The target is a reverse transcriptase-like protein from the Parcubacteria group.

Target sequence: MKRVEIFTRGLSKGNPGPAAIAAHITDETGAVMYELSEAIGNATDTYAEYFAVIKALQAAQELFPDQSDIIVELRLTDQSVKMQLNNEEVITNPGLVPFFIEIHNLRVAHFPRLIITHVRRKRNVAVDHLVNTLLDV

Starting minibinder sequence: DLIDEAEWYFYKLKHLFESIKYLIKLLKHIKDEEYRKIMKKQIKKYFKQFKKTFKKFIKLLKELAQ

Here is the predicted structure of the unmutated complex.
């Protein structure tokens, strides 16, 4: 059983405004297996955070043909998104419902052992740098 | 092995149930009819998946018990 870490970041300039996402997928040694960074048009911070998780899990699905051999540990810096995805907090913005559903579909189908945790920004430097670069901030 | 496979289906069942429960809770808070329709449709899909997954899980447990 392999452990894989996924670091995600979503950020919007102005909230709402021009937004970007980034993700890193690392192996047990910390070596980067996959890097994503992408401008996504106008969005809120929370929309971007959810979208980053979707894209990262989709990438993990493609990277690991047999997802039963891995435990994915997803690291977020947004405490509310982490709590919402762990069913610890009610989503109040209905526009997030389709994203929540997509993430849970990925979880059920491919990552039933998924662990979602909050980390401080200092633990998320690489993906934070990628989104800041894309947004020229 | 059969234990690892049974555990995989157990976690799927757990997440399906938790997702159904959470979406039912959201229906109490979200009043927009478009999103309510989406949530109700998804609850039905998760329930169908739960039934199929539960049958597979029970079959694996019976095999392990023999």
């Amino acid at each position: 059983m392999k452990r894989v870490e996924i670091f995600t970041r979503g950020l919007s300039k102005g909230n709402p405004g021009p937004a970007a996402i980034a993700a890193h997928i690392t192996d047990e040694t910390g070596a980067v297996m996959y890097e994503l960074s992408e401008a996504i048009g106008n969005a809120t911070d929370t929309y971007a955070e959810y979208f980053a998780v979707i894209k990262a899990l989709q990438a993990a699905q493609e990277l690991f043909p047999d997802q039963s051999d891995i435990i994915v540990e997803l690291r977020l810096t947004d405490q509310s998104v982490k709590m919402q995805l762990n069913n610890e907090e009610v989503i109040t913005n209905p526009g997030l419902v389709p994203f929540f559903i997509e993430i849970h579909n990925l979880r059920v189908a491919h990552f039933p052992r998924l662990i979602i945790t909050h980390v401080r920004r200092k633990r998320n430097v690489a993906v934070d740098h990628l989104v800041n670069t894309l947004l020229d901030v | 092995d059969l234990i690892d496979e049974a555990e995989w289906y157990f976690y799927k069942l757990k997440h399906l149930f938790e997702s159904i429960k959470y979406l039912i809770k959201l229906l109490k808070h979200i009043k927009d009819e478009e999103y309510r329709k989406i949530m109700k449709k998804q609850i039905k899909k998760y329930f169908k998946q739960f039934k199929k997954t539960f049958k597979k899980f029970i079959k694996l447990l019976k095999e392990l018990a023999q």

All structures and outcomes here are computed predictions, and none has been checked by experiment.

Round 1 swaps Q to M at position 42 of the binder, where the second helix rests on target I101 and hydrogen-bonds to N105. The calculation strongly disfavors it. Methionine keeps the I101 contact but loses the bond, while binder H15 and L23 lose contact with target R107 and F100, respectively. That wider loosening may matter more than the bond.

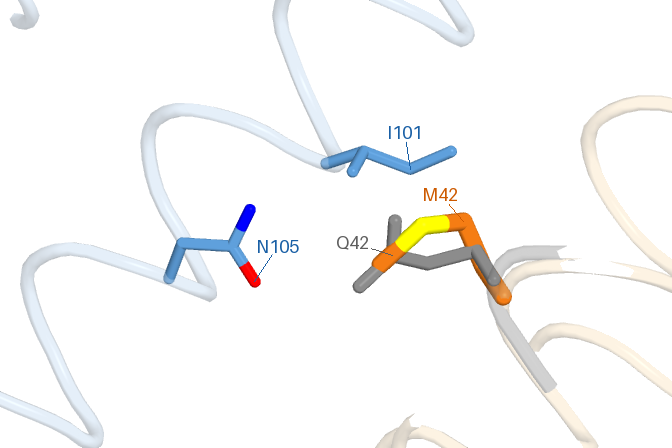
Q to M at position 42 beside I101 and N105, with the old side chain gray, the new one orange and target residues blue. The close-ups each come from a single predicted structure, whose polar contacts are dashed; a bond that most other predictions lack is treated as absent in the text.

Round 2 tries Y to W at position 46, a second-helix residue that hydrogen-bonds to target N105. This is favored and becomes the parent sequence. Tryptophan retains the bond and also lies against target I101 and H104, and binder L23 now reaches I101 too. The larger ring probably covers more of the target helix while still supplying a polar partner.

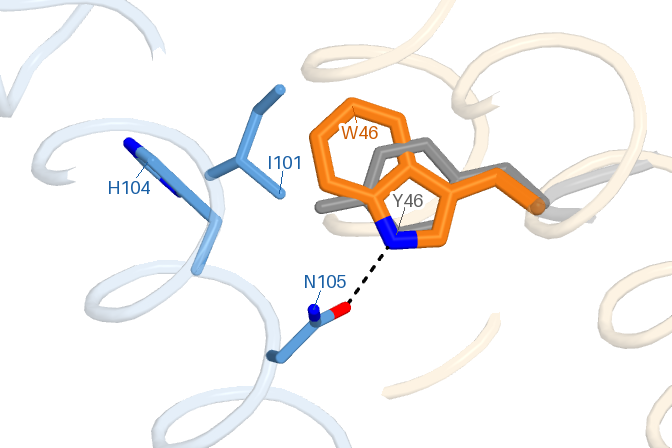
Y to W at position 46, with target I101, H104 and N105.

Round 3 makes Y to V at position 22, in the first helix. The tyrosine contacts target N87, E89, I91 and F100 and hydrogen-bonds to the backbone of E89 and I91. The swap is disfavored. Valine holds on to only N87 and F100, so it seems too small to span this patch.

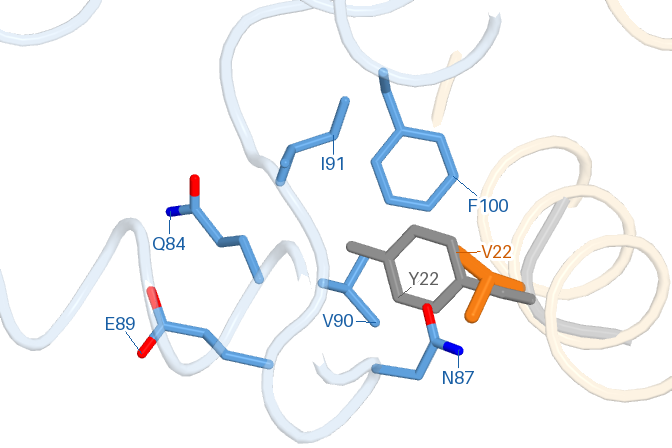
Y to V at position 22, with target N87, E89, I91 and F100.

In round 4 the swap is L to F at position 26, where the first helix leans on target I91. It is heavily disfavored by the calculation. Phenylalanine touches target V90 and V97 as well as I91, so the contacts alone do not explain the result. The ring may be too bulky to sit comfortably.

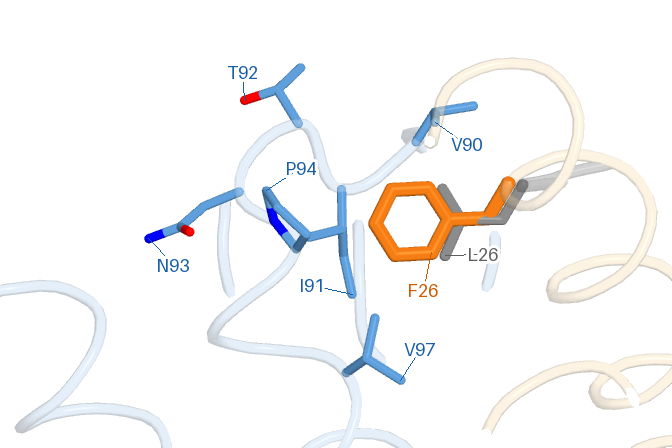
L to F at position 26, with target V90, I91 and V97.

Round 5 tests K to R at position 12, a first-helix lysine that meets target P112 and bonds to the backbone of V108 and A109. The calculation is indifferent, and the parent sequence stays. Arginine keeps P112 and the V108 bond, apparently enough to stand in for lysine.

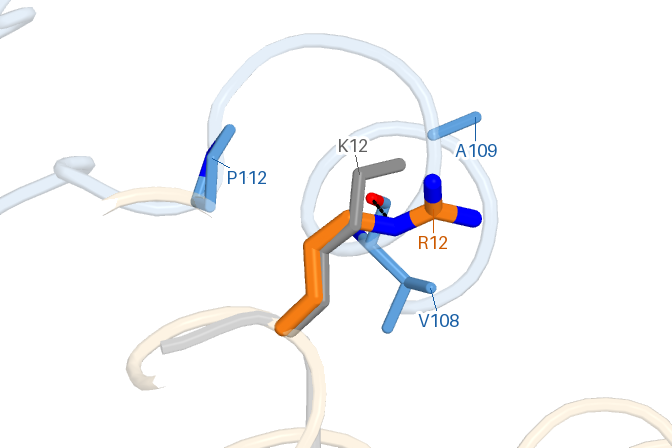
K to R at position 12, with target V108, A109 and P112.

Round 6 pairs D to N at position 4 with Y to H at position 11, early in the first helix. Binder D4 has a backbone hydrogen bond with target R113, and binder Y11 sits on target P112. The calculation favors the pair, and both enter the parent sequence. Asparagine adds another hydrogen bond to R113, while binder H11 and W8 both gain contact with it. A closer fit around that arginine is the likely benefit, though neither swap can be credited alone.

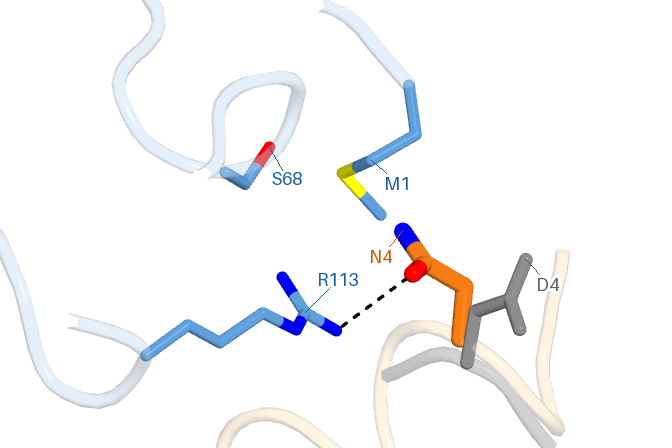
D to N at position 4, with target M1, S68 and R113.

Round 7 combines L to N at position 16 with Y to H at position 35. The first-helix leucine rests on target V108, and the second-helix tyrosine covers target P94, G95 and P98. Together the swaps are disfavored. Asparagine only grazes target H104 and V108, while histidine retains just P94, adding a bond to its backbone. Reduced nonpolar contact at either site could be responsible.

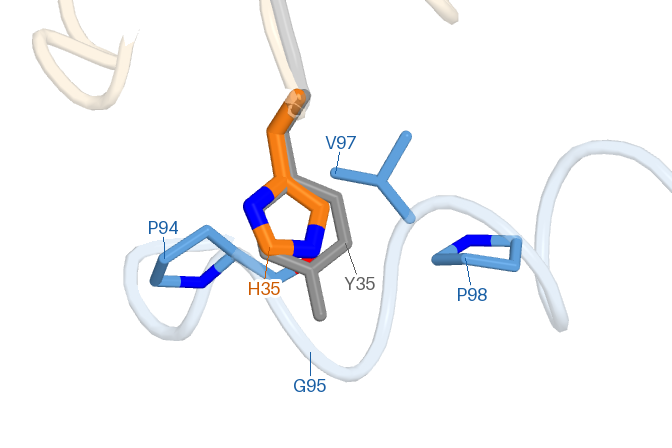
Y to H at position 35, with target P94, G95, V97 and P98.

Round 8 swaps E to Q at position 63, near the end of the second helix and without lasting target contact. The calculation shows no preference, so glutamate stays. Glutamine also sits clear of the target, which presumably makes the charge unimportant.

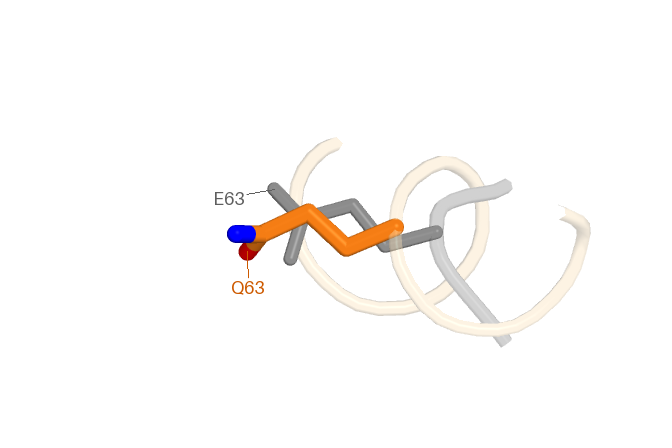
E to Q at position 63, with no target residue near enough to draw.

Round 9 tries L to T at position 26, the leucine against target I91. The result is disfavored. Threonine merely brushes target V90 and I91, and binder W8 loses contact with target R113. A shorter, more polar side chain probably leaves this nonpolar spot underfilled.

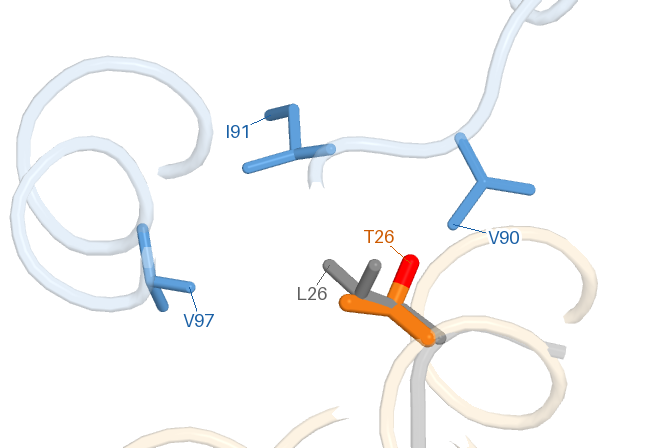
L to T at position 26, with target V90, I91 and V97.

Round 10 brings Y to W at position 22 and Q to D at position 49. The tyrosine spans target N87, E89, V90, I91 and F100, while the second-helix glutamine just reaches target V108. The calculation strongly disfavors the combination. Tryptophan loses I91 and the backbone bonds, and aspartate remains marginal. Farther off, binder W8 loses target Q67 and H110, and binder K12 trades its V108 bond for packing. An oversized ring is a plausible cause, but the new charge may contribute.

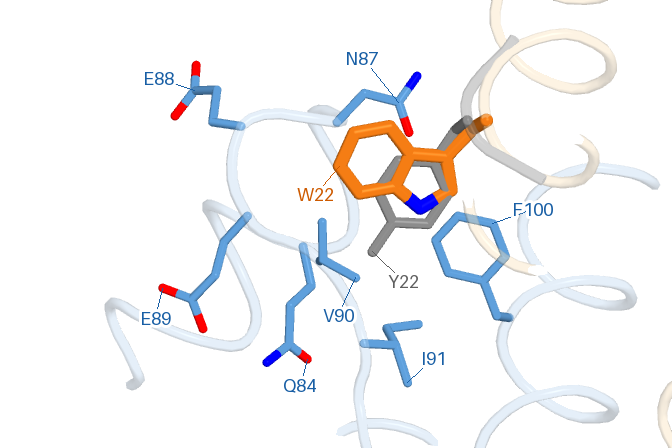
Y to W at position 22, with target N87, E89, V90, I91 and F100.

Round 11 makes S to G at position 19, a first-helix serine hydrogen-bonded to target H104. Favored by the calculation, glycine joins the parent sequence. It hardly contacts H104 itself, but binder H15 gains a backbone hydrogen bond with that residue and binder L26 reaches target V90, although binder W8 loses target H110. Glycine usually costs helix stability, but here the missing side chain may let the two helices settle closer.

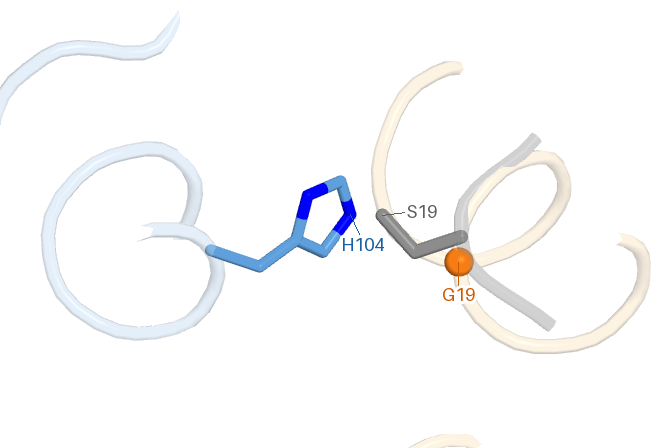
S to G at position 19, with target H104.

Round 12 couples Y to F at position 22 with L to I at position 26. Both old residues lie against target V90 and I91, and the tyrosine bonds to the target backbone at E89 and I91. The pair is neither favored nor disfavored and is not kept. Phenylalanine lacks those bonds but preserves the ring's packing and adds target Q84, while isoleucine keeps only I91. This suggests that the ring matters more than its hydroxyl.

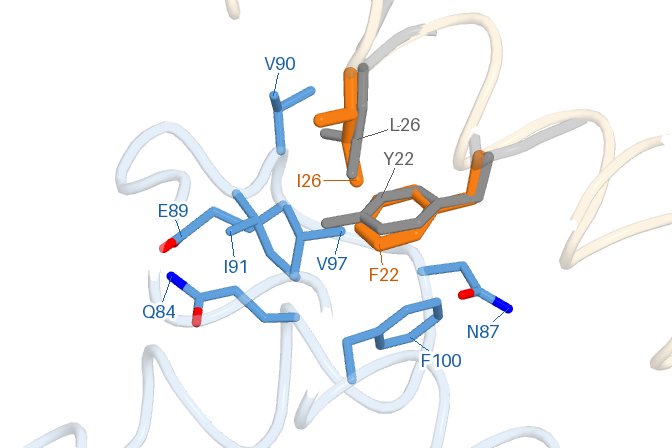
Y to F at position 22 and L to I at position 26, with target Q84, E89, V90, I91 and F100.

Round 13 tests Q to S at position 42, the glutamine that touches target I101 and bonds to N105. The calculation rates it level with the parent sequence, which stands. Serine keeps I101 and loses the bond, just as methionine did. The bond therefore looks dispensable, and methionine's penalty more likely came from how its side chain fits.

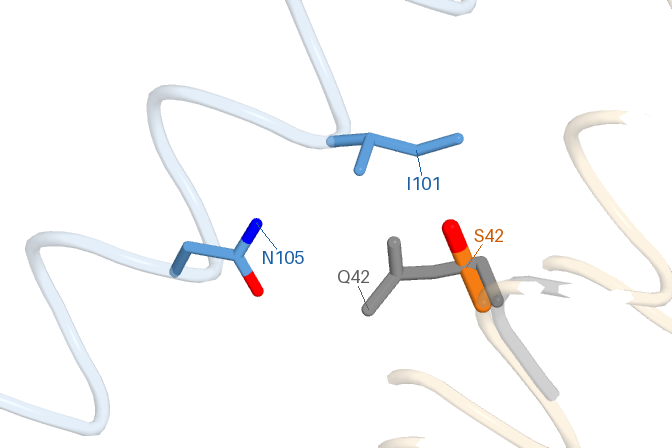
Q to S at position 42, with target I101 and N105.

In round 14, I to L at position 38 accompanies M to I at position 39 in the second helix. The isoleucine skims target I101, and the methionine rests on target V97. The outcome is neutral, and neither swap is carried forward. Binder I39 keeps V97, and binder L38 packs against I101 as L23 loses it, perhaps an even trade.

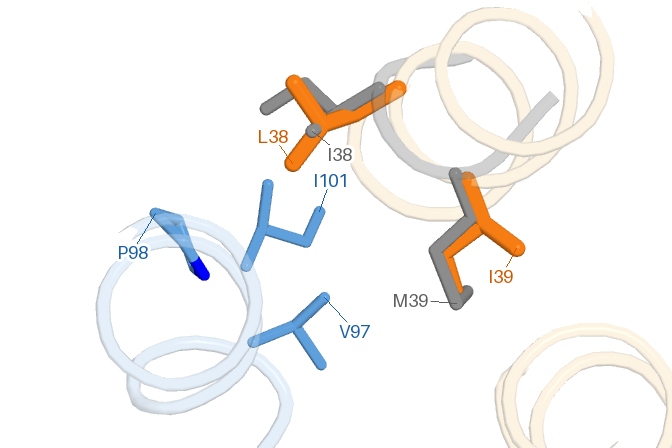
I to L at position 38 and M to I at position 39, with target V97, P98 and I101.

Round 15 swaps L to R at position 16, against target V108. The calculation disfavors it. Arginine still reaches V108, but binder N4 and W8 let go of target R113, which forms a salt bridge with binder E7 instead. Together with round 7, this suggests that the valine prefers a nonpolar neighbor.

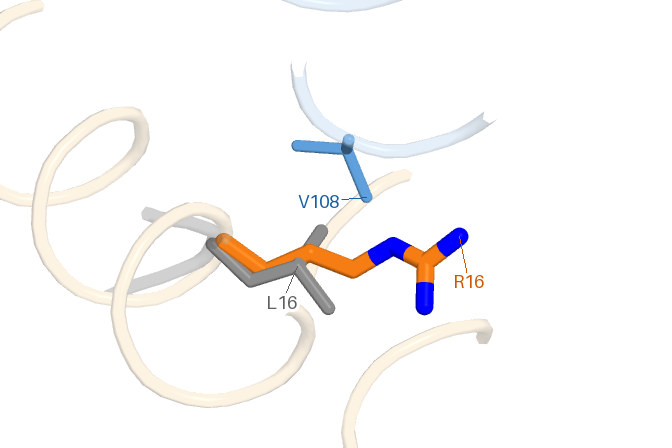
L to R at position 16, with target V108.

Round 16 makes W to A at position 8 and H to L at position 15, both in the first helix. The tryptophan covers target S68, P112 and R113, and the histidine contacts target H104, R107 and P112. The calculation finds little difference, leaving the parent sequence unchanged. Alanine makes only faint contact, and binder positions 4, 12 and 15 lose hydrogen bonds. Leucine's added packing against target H104 and V108 may compensate, as may a salt bridge from binder E7 to target R113.

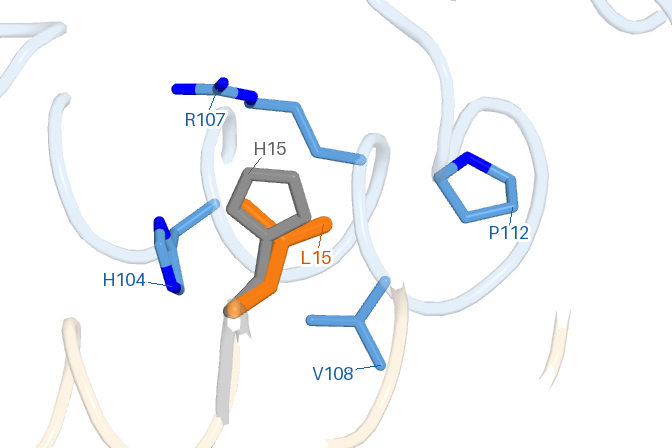
H to L at position 15, with target H104, R107, V108 and P112.

Round 17 joins H to F at position 15 with Y to R at position 22. Both old side chains bond to target backbone, histidine at P112 and tyrosine at E89 and I91. This pair is strongly disfavored. Arginine finds hydrogen bonds with target Q84, N87 and E89 but gives up packing against E89, V90 and I91. Phenylalanine loses the P112 bond, and binder K12 loses its backbone bonds. The missing ring at position 22 is a likely contributor, though the swaps are not tested separately.

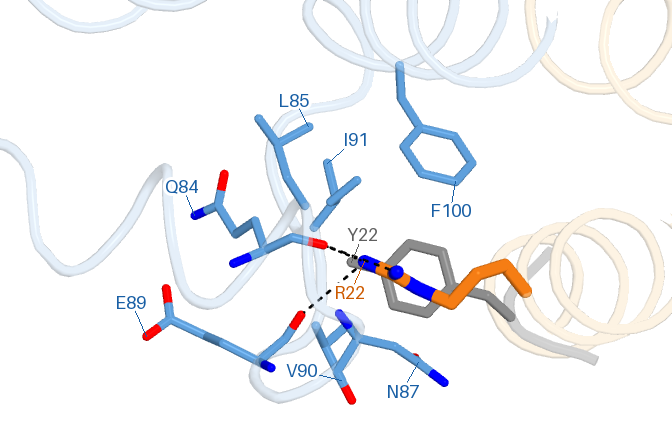
Y to R at position 22, with target Q84, N87, E89, V90, I91 and F100.

The best design, strongly favored over the start and with a confidently predicted interface, carries D to N at position 4, Y to H at position 11, S to G at position 19 and Y to W at position 46.

Final sequence: DLINEAEWYFHKLKHLFEGIKYLIKLLKHIKDEEYRKIMKKQIKKWFKQFKKTFKKFIKLLKELAQ

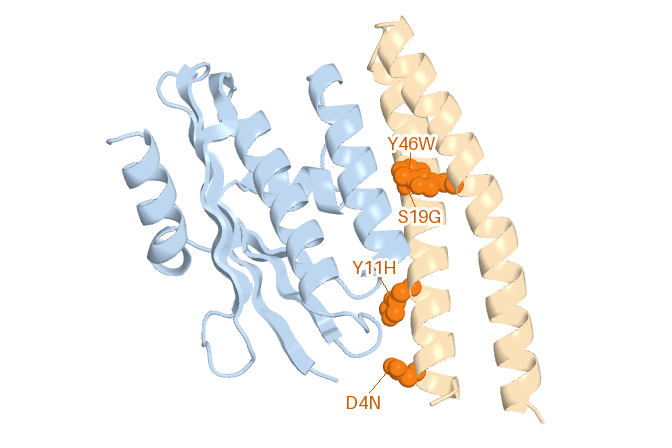
The final complex, with the target pale blue, the binder pale orange and side chains that differ from the start as orange spheres.

The predictions favor a binder that fits closely along the target helix from P94 to A109 and reaches the loops at both ends. Along the helix, they favor tryptophan at binder position 46 over target I101, H104 and N105, glycine at 19 opposite H104, and leucine at 16 against V108. At the target loop around V90 and I91, they favor a tyrosine-sized aromatic ring at binder position 22 and a medium aliphatic side chain at 26. Around target P112 and R113, binder N4 and H11 are favored as a pair, and either lysine or arginine serves at 12.

The swaps to avoid, by these predictions, are valine at binder position 22, phenylalanine or threonine at 26, methionine at 42 and arginine at 16. Tryptophan or arginine at 22 and asparagine at 16 are also suspect, though seen only in pairs. Overall, side-chain size and fit appear to matter more to predicted binding than keeping any single hydrogen bond.